# Mutating a nanobody against a Brevundimonas DUF6624 protein

This site on a DUF6624 domain-containing protein from Brevundimonas poses a problem of mixed chemistry. Tryptophans and leucines lie among glutamines and arginines, so a nanobody must cover greasy surface while satisfying polar groups that would otherwise bond to water. The structures and binding effects described here, however plausible, are only computed predictions.

Target sequence: MYRLDQMGRQAMQKVDLSILPPDQEQAANKAMWQAQEDVDEANLNALLAMLPPEGWFLKSRYGEGPSQTAFLIIQHSNLEQWRRFVPVLEPLVATGEVDGAQFGLMYDRLAVNEGRPQRYGTQVTCKKGRWVIDYDNLEDPANADHRRAEAGFPHTLAQYEARFASWPTCREN

Starting nanobody: QVQLQESGGGLVQAGGSLRLSCAASGSFYFIDEMTWYRQAPGKQREWVATMLDIGMKIYASSVEGRFTLSRDNAKNTVYLQMNSLKPEDTAVYYCNLFTPKGEYWGQGTQVTVSS

Predicted starting complex, target first:
């Protein structure tokens, strides 16, 4: 618990170079981006090495800070980790150890990457040149807003979709 | 309570660069969907760029190729690197955080690009 929180703090202490002349600023900016990527990978590796025997950093045991940090690291990692941890986290929603709406984001991210329907409609995709929630690949669309509300999402799908109205035309893969 | 603080604005010559930061603090769980908007005097607020929680980055055509989003998850901070700045980029830049728990706005940071 304390080590995980300290590692998060150490990553936040990544050197941001002091004010430099403009030509040196561009070089420093490039170095900072490279260092940020290295820090993110190190954080994932450290998290995985420190996993408790019960398989997760429970809020009730390790505090909200370390538990949230662990969740963020996994959410922004990769498909392998989502596959591993979605089944671990899902039962923890019912016990209050994991937030339902936060879990819903990770669940849908995994589902889309595995070619399965989303449950909560949290993942935007490109279809026919437009940024949309793909209702053909959404579990029981008529009741999605009910599932979202029960999980703790404060916005309906329509309210969320309004955010893409001004986005440029996109290309399907 | 979530609070957003923009920083990194200022005065710069055309062709120059600035890096805006949007740091999130308070009681929240993580950064999911971070958007930059801008508003020039007398104009409507304009969408600039969005980073989705999956890391996908989407830019307005007027800034694509010049502006780059990045994220530091440990600091709960999103950055907007603005290169090759033009006078028409002059505006107050606002960050917007859209999370499973709510939507939040920063107070804005002024960017001024002189000819």
């Amino acid at each position: 618990m304390y080590r995980l929180d300290q590692m998060g703090r150490q990553a936040m202490q990544k050197v941001d170079l002091s004010i430099l002349p403009p030509d040196q600023e561009q070089a420093a900016n490039k170095a900072m981006w490279q260092a940020q990527e290295d820090v993110d990978e190190a954080n994932l590796n450290a998290l995985l090495a420190m996993l408790p025997p019960e398989g997760w950093f429970l809020k009730s045991r390790y505090g909200e800070g370390p538990s949230q940090t662990a969740f963020l690291i996994i959410q922004h990692s990769n498909l392998e980790q989502w596959r591993r941890f979605v089944p671990v986290l899902e039962p923890l929603v019912a016990t209050g150890e994991v937030d339902g709406a936060q879990f819903g984001l990770m669940y849908d991210r995994l589902a889309v990457n595995e070619g399965r329907p989303q449950r909560y409609g949290t993942q935007v995709t490109c279809k026919k040149g437009r940024w949309v929630i793909d209702y053909d690949n959404l579990e029981d669309p008529a009741n999605a807003d009910h599932r979202r509300a029960e999980a703790g999402f404060p916005h309906t799908l329509a309210q969320y979709e309004a955010r893409f109205a001004s986005w440029p035309t996109c290309r399907e893969n | 309570q979530v609070q957003l603080q923009e920083s990194g604005g200022g005065l710069v010559q055309a062709g120059g660069s600035l890096r805006l930061s949007c740091a999130a603090s308070g009681s929240f769980y993580f950064i999911d969907e971070m958007t930059w908007y801008r508003q020039a005097p007398g104009k409507q607020r304009e969408w600039v760029a969005t980073m989705l929680d999956i890391g996908m980055k989407i830019y307005a055509s007027s800034v694509e190729g010049r502006f780059t989003l990045s994220r530091d998850n440990a600091k709960n901070t999103v950055y907007l690197q603005m290169n090759s700045l033009k006078p028409e980029d002059t505006a107050v830049y606002y960050c917007n955080l859209f999370t499973p728990k709510g939507e939040y706005w920063g107070q804005g940071t002024q960017v001024t690009v002189s000819s």

Numbering runs sequentially along each chain and follows no antibody scheme. Every mutation is in the binder, whose variable loops are CDR1, CDR2 and CDR3. Each candidate is built from, and compared with, the best design so far, called the parent.

1. Ile54→Tyr changes a CDR2 residue that rests against target Arg109. Bearing this mutation, the binder is predicted to bind about as strongly, and the parent stays. Tyrosine leans on the same arginine, and binder Ser17 gains a hydrogen bond to target Glu25. The ring apparently offers little that isoleucine does not.

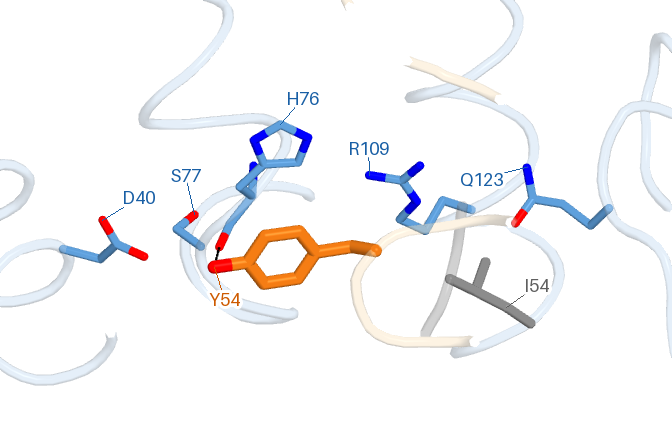
Ile54→Tyr near target His76, Arg109 and Gln123, with the old side chain gray, the new one orange and target residues blue. The close-ups each come from a single predicted structure, whose polar contacts are dashed; the text counts only contacts that most of the models share.

2. Thr50→Val removes a CDR2 hydroxyl beside target Trp167. The short version: likely no change in binding, so threonine stays. Valine keeps the tryptophan contact, while the pose shifts and binder Glu33 loses its hydrogen bond to target Tyr160. The similarly shaped side chains seem to serve equally well.

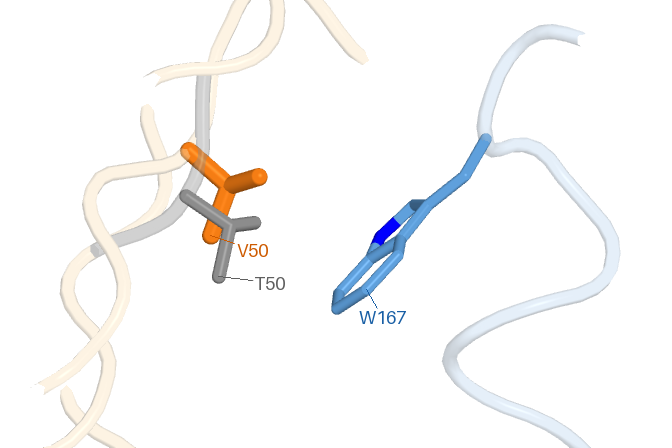
Thr50→Val beside target Trp167.

3. Pro100→Phe replaces a CDR3 residue nestled against target Ala101, Gln102, Leu105 and Phe153. With phenylalanine present, the binder's hold is expected to stay much the same, and the parent is kept. In a shifted pose, the ring meets target Leu105, Thr122, Phe153 and Tyr160, while binder Phe30 leaves target Gln102. Gains and losses may cancel.

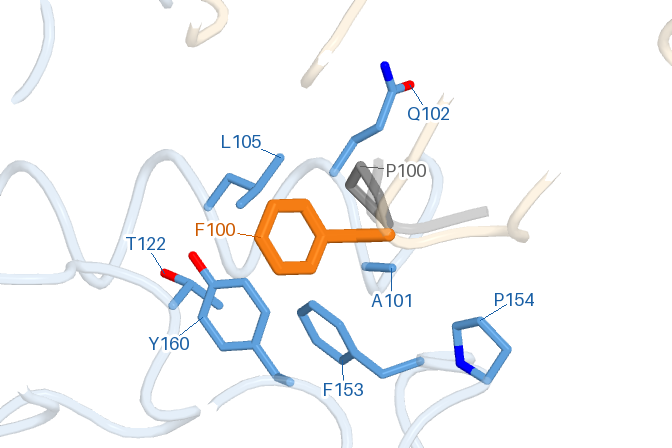
Pro100→Phe among target Ala101, Gln102, Leu105, Phe153 and Tyr160.

4. Glu33→Lys, Ile58→Arg and Glu103→Gln come together. Both glutamates form salt bridges with target Arg163, Glu33 also bonds to target Tyr160, and Ile58 lies against target Trp131, Trp167 and Pro168. So mutated, the binder is predicted to bind far less strongly and is discarded. It cannot be placed reliably on the target. Adding positive charge near an arginine and disturbing a hydrophobic patch are both plausible causes.

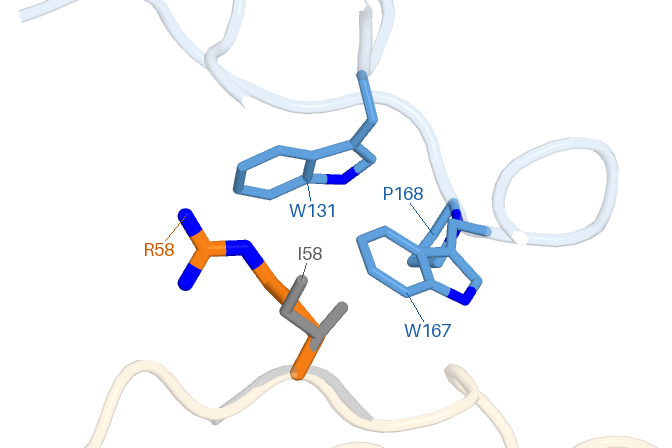
Ile58→Arg, laid onto the parent's pose, with target Trp131, Trp167 and Pro168.

5. Glu33→Leu, Ile54→Ser and Pro100→Ser alter, respectively, the polar links to target Tyr160 and Arg163, a contact with target Arg109, and the packing around target Leu105. In short: likely better binding, and this becomes the parent. Leu33 settles against target Tyr160, Arg163 and Trp167, while both serines only graze the surface. Binder Tyr37 and Asp53 gain hydrogen bonds to target Arg163 and Gln75, respectively. Leucine may suit its aromatic surroundings better than a charge does, though the credit belongs to the set.

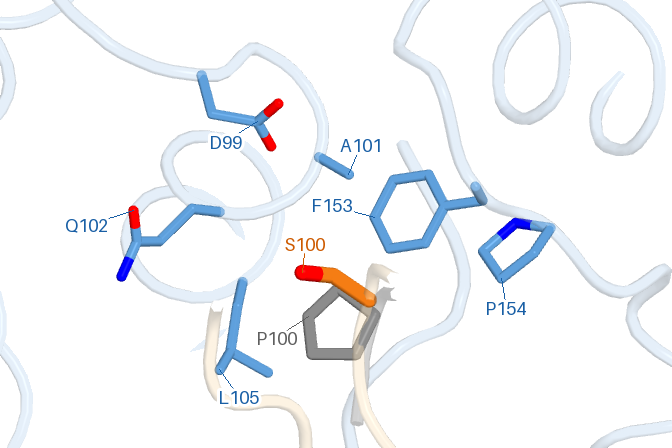
Pro100→Ser near target Asp99, Ala101, Phe153 and Pro154.

6. Asp32→Trp, Ile58→Tyr and Thr99→Ile span the three loops. Asp32 touches target Tyr160, Ile58 covers target Trp131, Trp167 and Pro168, and Thr99 brushes target Pro154 and His155. With these present, the modelled hold loosens sharply, and the parent stays. The pose shifts and Trp32 adds target Leu105 and Phe153, but Tyr58 keeps only Trp131 and Ile99 has no lasting partner. Binder Leu52 and Met56 also lose their tryptophan contacts, suggesting that the added bulk unseats this patch.

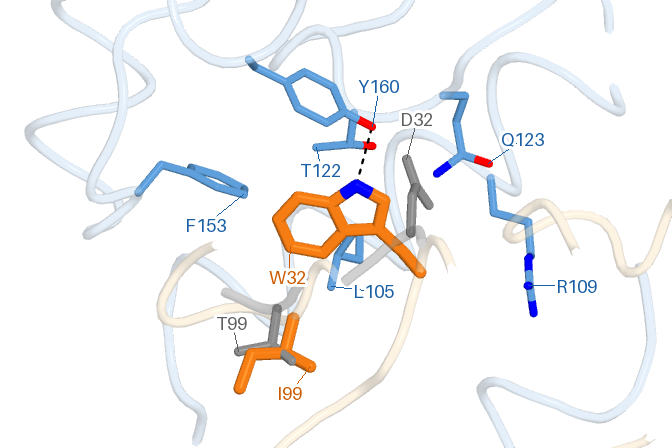
Asp32→Trp and Thr99→Ile with target Leu105, Phe153 and Tyr160.

7. Phe30→Ser removes a CDR1 ring that lies on target Leu72. Bearing serine, the binder is predicted to bind more strongly and becomes the parent. Ser30 hydrogen-bonds to target Gln102, the backbone of binder Tyr29 bonds to target Gln68 and Gln102, and binder Phe28 reaches target Lys59. A small polar residue probably lets the loop settle against the glutamines, so much of the benefit may come through its neighbours.

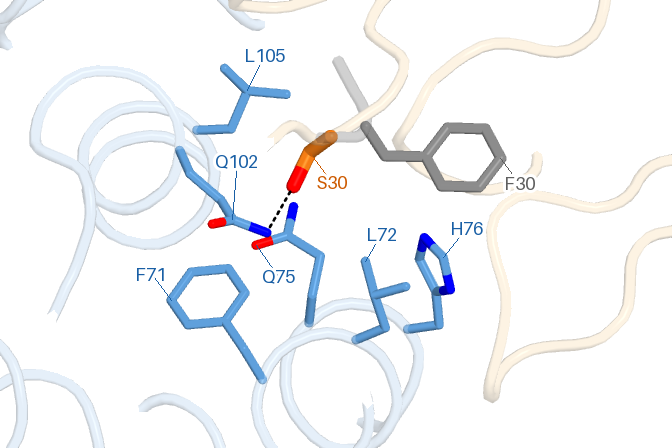
Phe30→Ser among target Phe71, Leu72, Gln75 and Gln102.

8. Ile31→Lys, Asp53→Asn and Thr99→Asn are combined. Ile31 and Thr99 skim target Leu105 and Pro154, respectively, whereas Asp53 engages target Gln75 and Leu105 and holds target Arg109 by a salt bridge and a backbone hydrogen bond. The short version: likely much worse binding, so none is kept. Asn53 retains only Leu105, Lys31 finds no stable partner, and CDR1 loses contacts with target Lys59, Glu64 and Gln68. The missing charge pair is a reasonable suspect, although it is not tested alone.

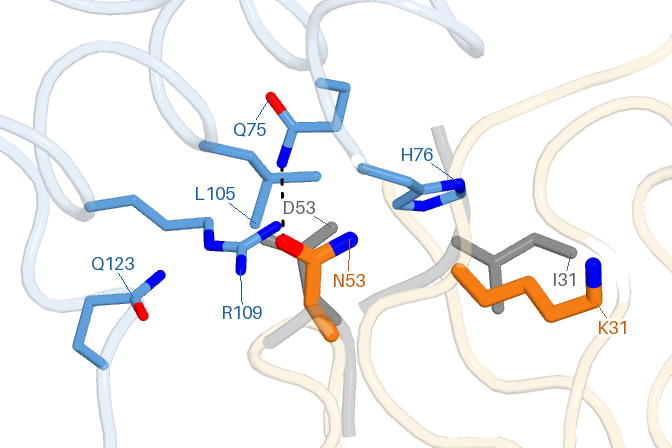
Asp53→Asn and Ile31→Lys with target Gln75, Leu105 and Arg109.

9. Ser30→Pro, Asp53→Pro and Ser54→Arg replace a hydrogen-bond partner of target Gln102, the acid paired with target Arg109, and a serine grazing that arginine. With all three present, the hold is expected to loosen greatly, and the parent stands. Pro30 makes only packing contacts, Pro53 keeps the backbone bond to Arg109 without the salt bridge, and Arg54 meets target Val112. CDR1 contacts also rearrange. Lost polar side chains and stiffened loops could both contribute.

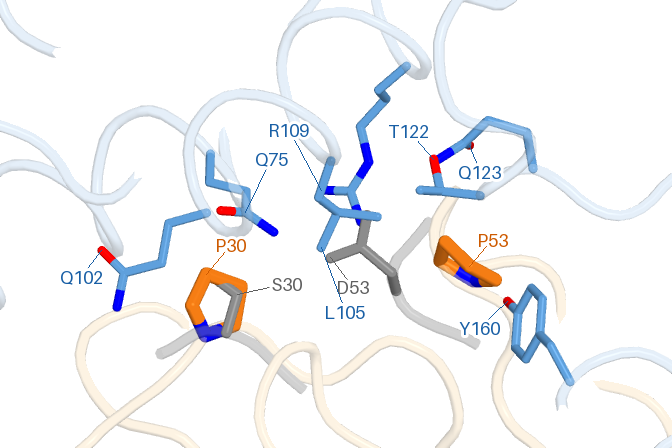
Asp53→Pro and Ser30→Pro with target Gln75, Gln102, Leu105 and Arg109.

10. Tyr29→Thr, Ser30→Asp and Lys101→Arg come next. The Tyr29 backbone bonds to target Gln68 and Gln102, Ser30 also bonds to Gln102, and Lys101 pairs with target Asp99. Carrying these, the binder is predicted to bind far more weakly and is dropped. Thr29 loses the backbone bonds, Asp30 turns to target Gln75 and Leu105, and Arg101 merely brushes target Pro154. Binder Phe28 leaves target Lys59 and Glu64, so a displaced CDR1 may be part of the cost.

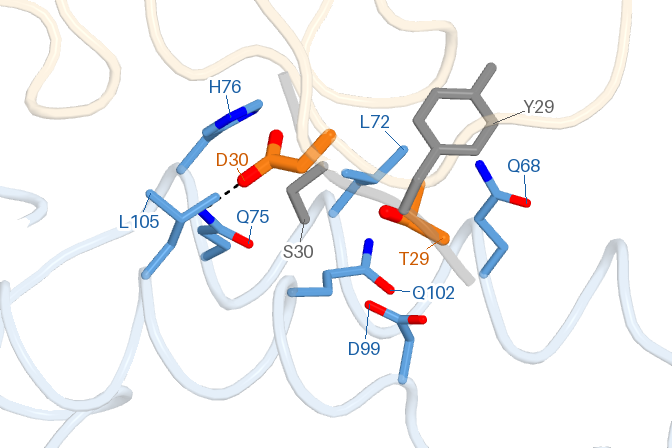
Ser30→Asp and Tyr29→Thr with target Gln68, Gln75, Gln102 and Leu105.

11. Ser54→Val changes a residue in glancing contact with target Arg109. In brief: likely worse binding, so serine stays. Valine presses on the arginine and binder Asp53 gains a bond to target His76, but binder Asn73 loses its bond to that histidine's backbone, and binder Phe28 loses contacts with target Lys59 and Gln68. Isoleucine and tyrosine also lean on Arg109 with no evident advantage, so a small polar residue may fit more easily.

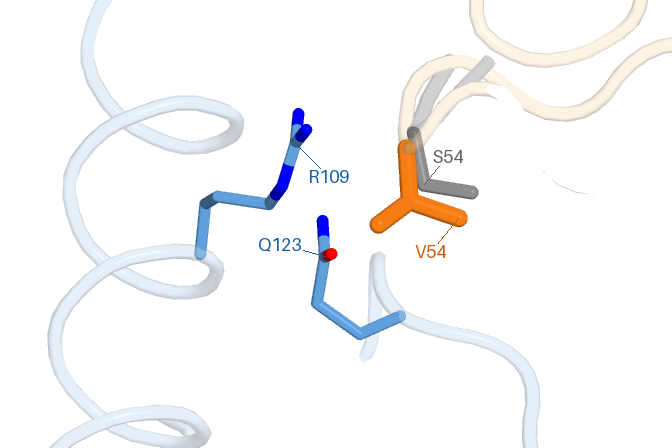
Ser54→Val beside target Arg109 and Gln123.

12. Asp32→Glu lengthens a CDR1 acid that touches target Leu105 and Tyr160. Provided glutamate is present, the hold is predicted to tighten, and this candidate becomes the parent. Glu32 lies against target Leu105 and Phe153, and binder Ser30 adds a hydrogen bond to target Gln75, although binder Lys101 loses its salt bridge to target Asp99. The extra methylene may improve the loop's seating without the bulk of tryptophan.

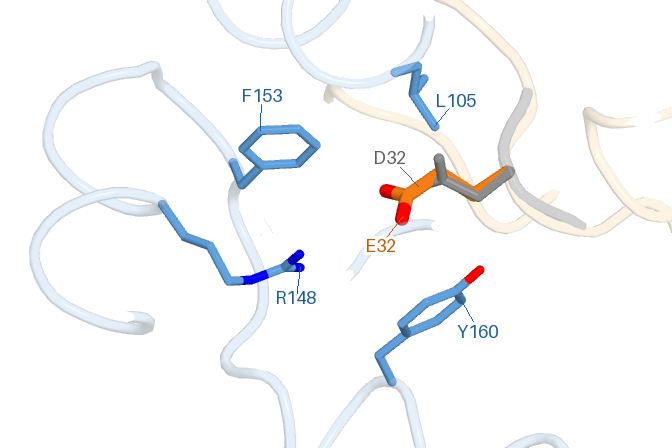
Asp32→Glu among target Leu105, Arg148, Phe153 and Tyr160.

13. Ser30→Arg replaces the serine now bonded to target Gln75 and Gln102. Bearing arginine, the binder is computed to bind far less strongly, and the parent remains. Arg30 spreads over target Phe71, Leu72, Gln102 and Leu105 without those hydrogen bonds, and binder Tyr29 loses its backbone bond to Gln102. As with phenylalanine, a large side chain seems to obstruct the loop's close polar fit.

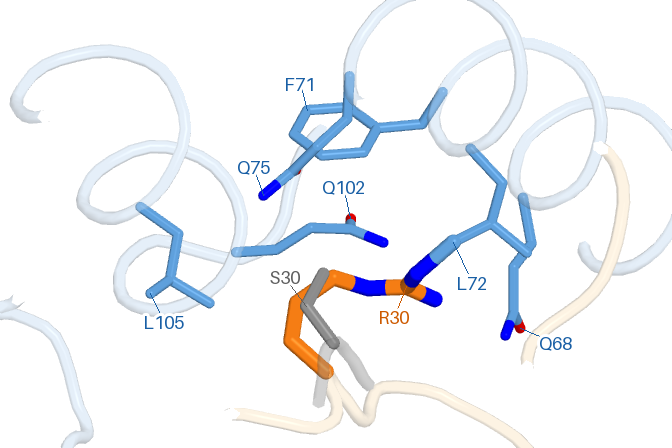
Ser30→Arg among target Phe71, Leu72, Gln75, Gln102 and Leu105.

14. Leu52→Gly deletes a CDR2 side chain that contacts target Val124 and Trp167. The short version: likely no change in binding, and leucine is retained. Glycine makes no persistent contact, but binder Met56 now reaches Trp167, and binder Tyr37 and Asp53 bond to target Arg163 and Gln75, respectively. These gains may compensate for the lost packing.

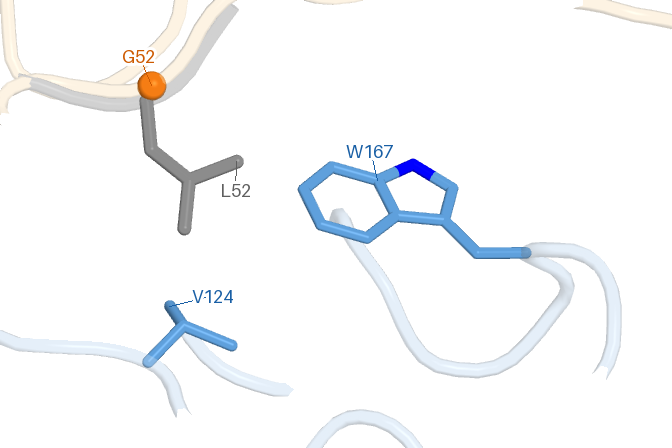
Leu52→Gly beside target Val124 and Trp167.

15. Leu33→Ile, Leu52→Ser and Gly102→Asn are made together. Leu33 sits against target Tyr160, Arg163 and Trp167, Leu52 meets target Val124 and Trp167, and Gly102 skims target Pro154 and His155. With these in place, the hold is expected to loosen, so the parent stays. Ile33 and Asn102 keep the same partners, but Ser52 disengages and binder Trp47 loses Trp167. Since glycine is tolerated at position 52, losing that leucine is an incomplete explanation; thinner overall coverage of Trp167 may matter.

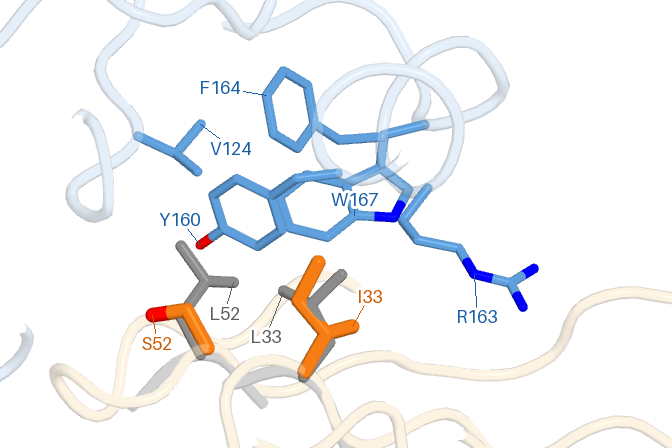
Leu33→Ile and Leu52→Ser with target Val124, Tyr160, Arg163 and Trp167.

16. Tyr29→Gln, Thr99→Val and Gly102→Tyr change the residue whose backbone bonds to target Gln68 and Gln102, plus two that lightly touch target Pro154 and His155. Bearing these, the binder is predicted to bind much less strongly and is set aside. Gln29 meets target Asp99 and keeps the Gln102 bond but not the Gln68 one, while Val99 and Tyr102 make little or no contact. Binder Phe28 again leaves target Lys59 and Glu64, hinting at an unseated CDR1.

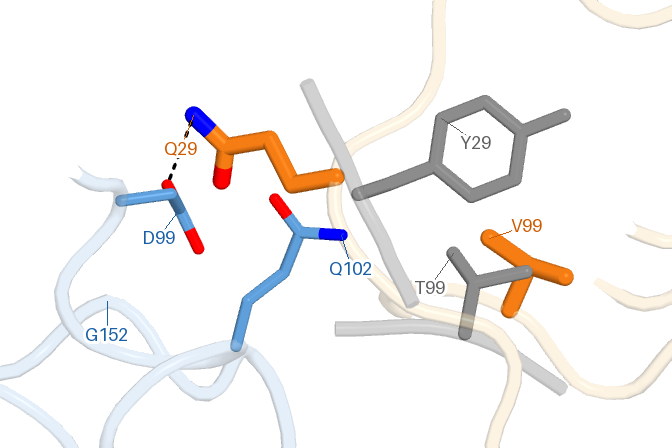
Tyr29→Gln and Thr99→Val with target Asp99, Gln102 and Gly152.

17. Glu103→Asp shortens the CDR3 acid paired with target Arg163. In short: likely no change in binding, so glutamate stays. Aspartate preserves the salt bridge, and binder Asn96 gains a hydrogen bond to the same arginine. Either length apparently brings the charge within reach.

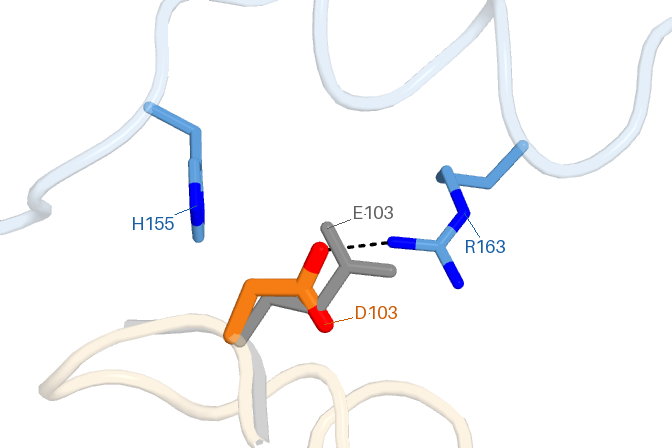
Glu103→Asp near target His155 and Arg163.

18. Tyr59→Gly removes a CDR2 ring from a position that scarcely reaches target Pro168. With glycine present, the predicted hold is about the same, and the parent is kept. The contact remains marginal, which suggests that the ring contributes little to the interface.

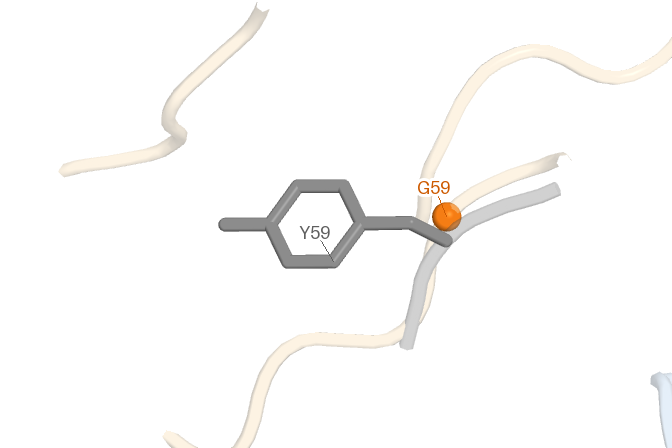
Tyr59→Gly, with no target residue close enough to be drawn.

The best design overall is candidate 12, which carries Phe30→Ser, Asp32→Glu, Glu33→Leu, Ile54→Ser and Pro100→Ser. It is predicted to bind far better than the starting nanobody, and its interface is modelled with confidence.

Final nanobody: QVQLQESGGGLVQAGGSLRLSCAASGSFYSIELMTWYRQAPGKQREWVATMLDSGMKIYASSVEGRFTLSRDNAKNTVYLQMNSLKPEDTAVYYCNLFTSKGEYWGQGTQVTVSS

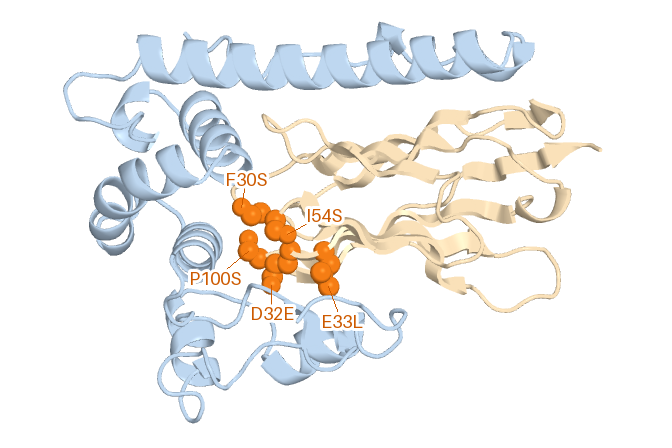
The final complex, with the target pale blue, the binder pale orange and side chains that differ from the start as orange spheres.

The predictions favor a CDR1 that fits closely against target Gln68, Gln75 and Gln102. Serine at binder position 30 and glutamate at 32 have the clearest support, since each helps as a single mutation. Beside them, binder Tyr29 supplies backbone hydrogen bonds and Phe28 rests on target Lys59 and Glu64.

They also favor hydrophobic cover over target Trp131, Tyr160 and Trp167, supplied by binder residues including Leu33, Trp47, Met56, Ile58 and Phe98. Acids at binder positions 53 and 103 pair with target Arg109 and Arg163, with either acid serving at 103, and serine is preferred to valine at 54. The evidence for positions 33, 53 and 58 comes only from contacts and combined mutations, so it is less certain.

The changes to avoid, by these predictions, are large side chains at position 30 and combinations that remove those acids or put charge or extra bulk at 58. A larger residue that touches more of the target often brings no predicted gain when its neighbours lose their own contacts.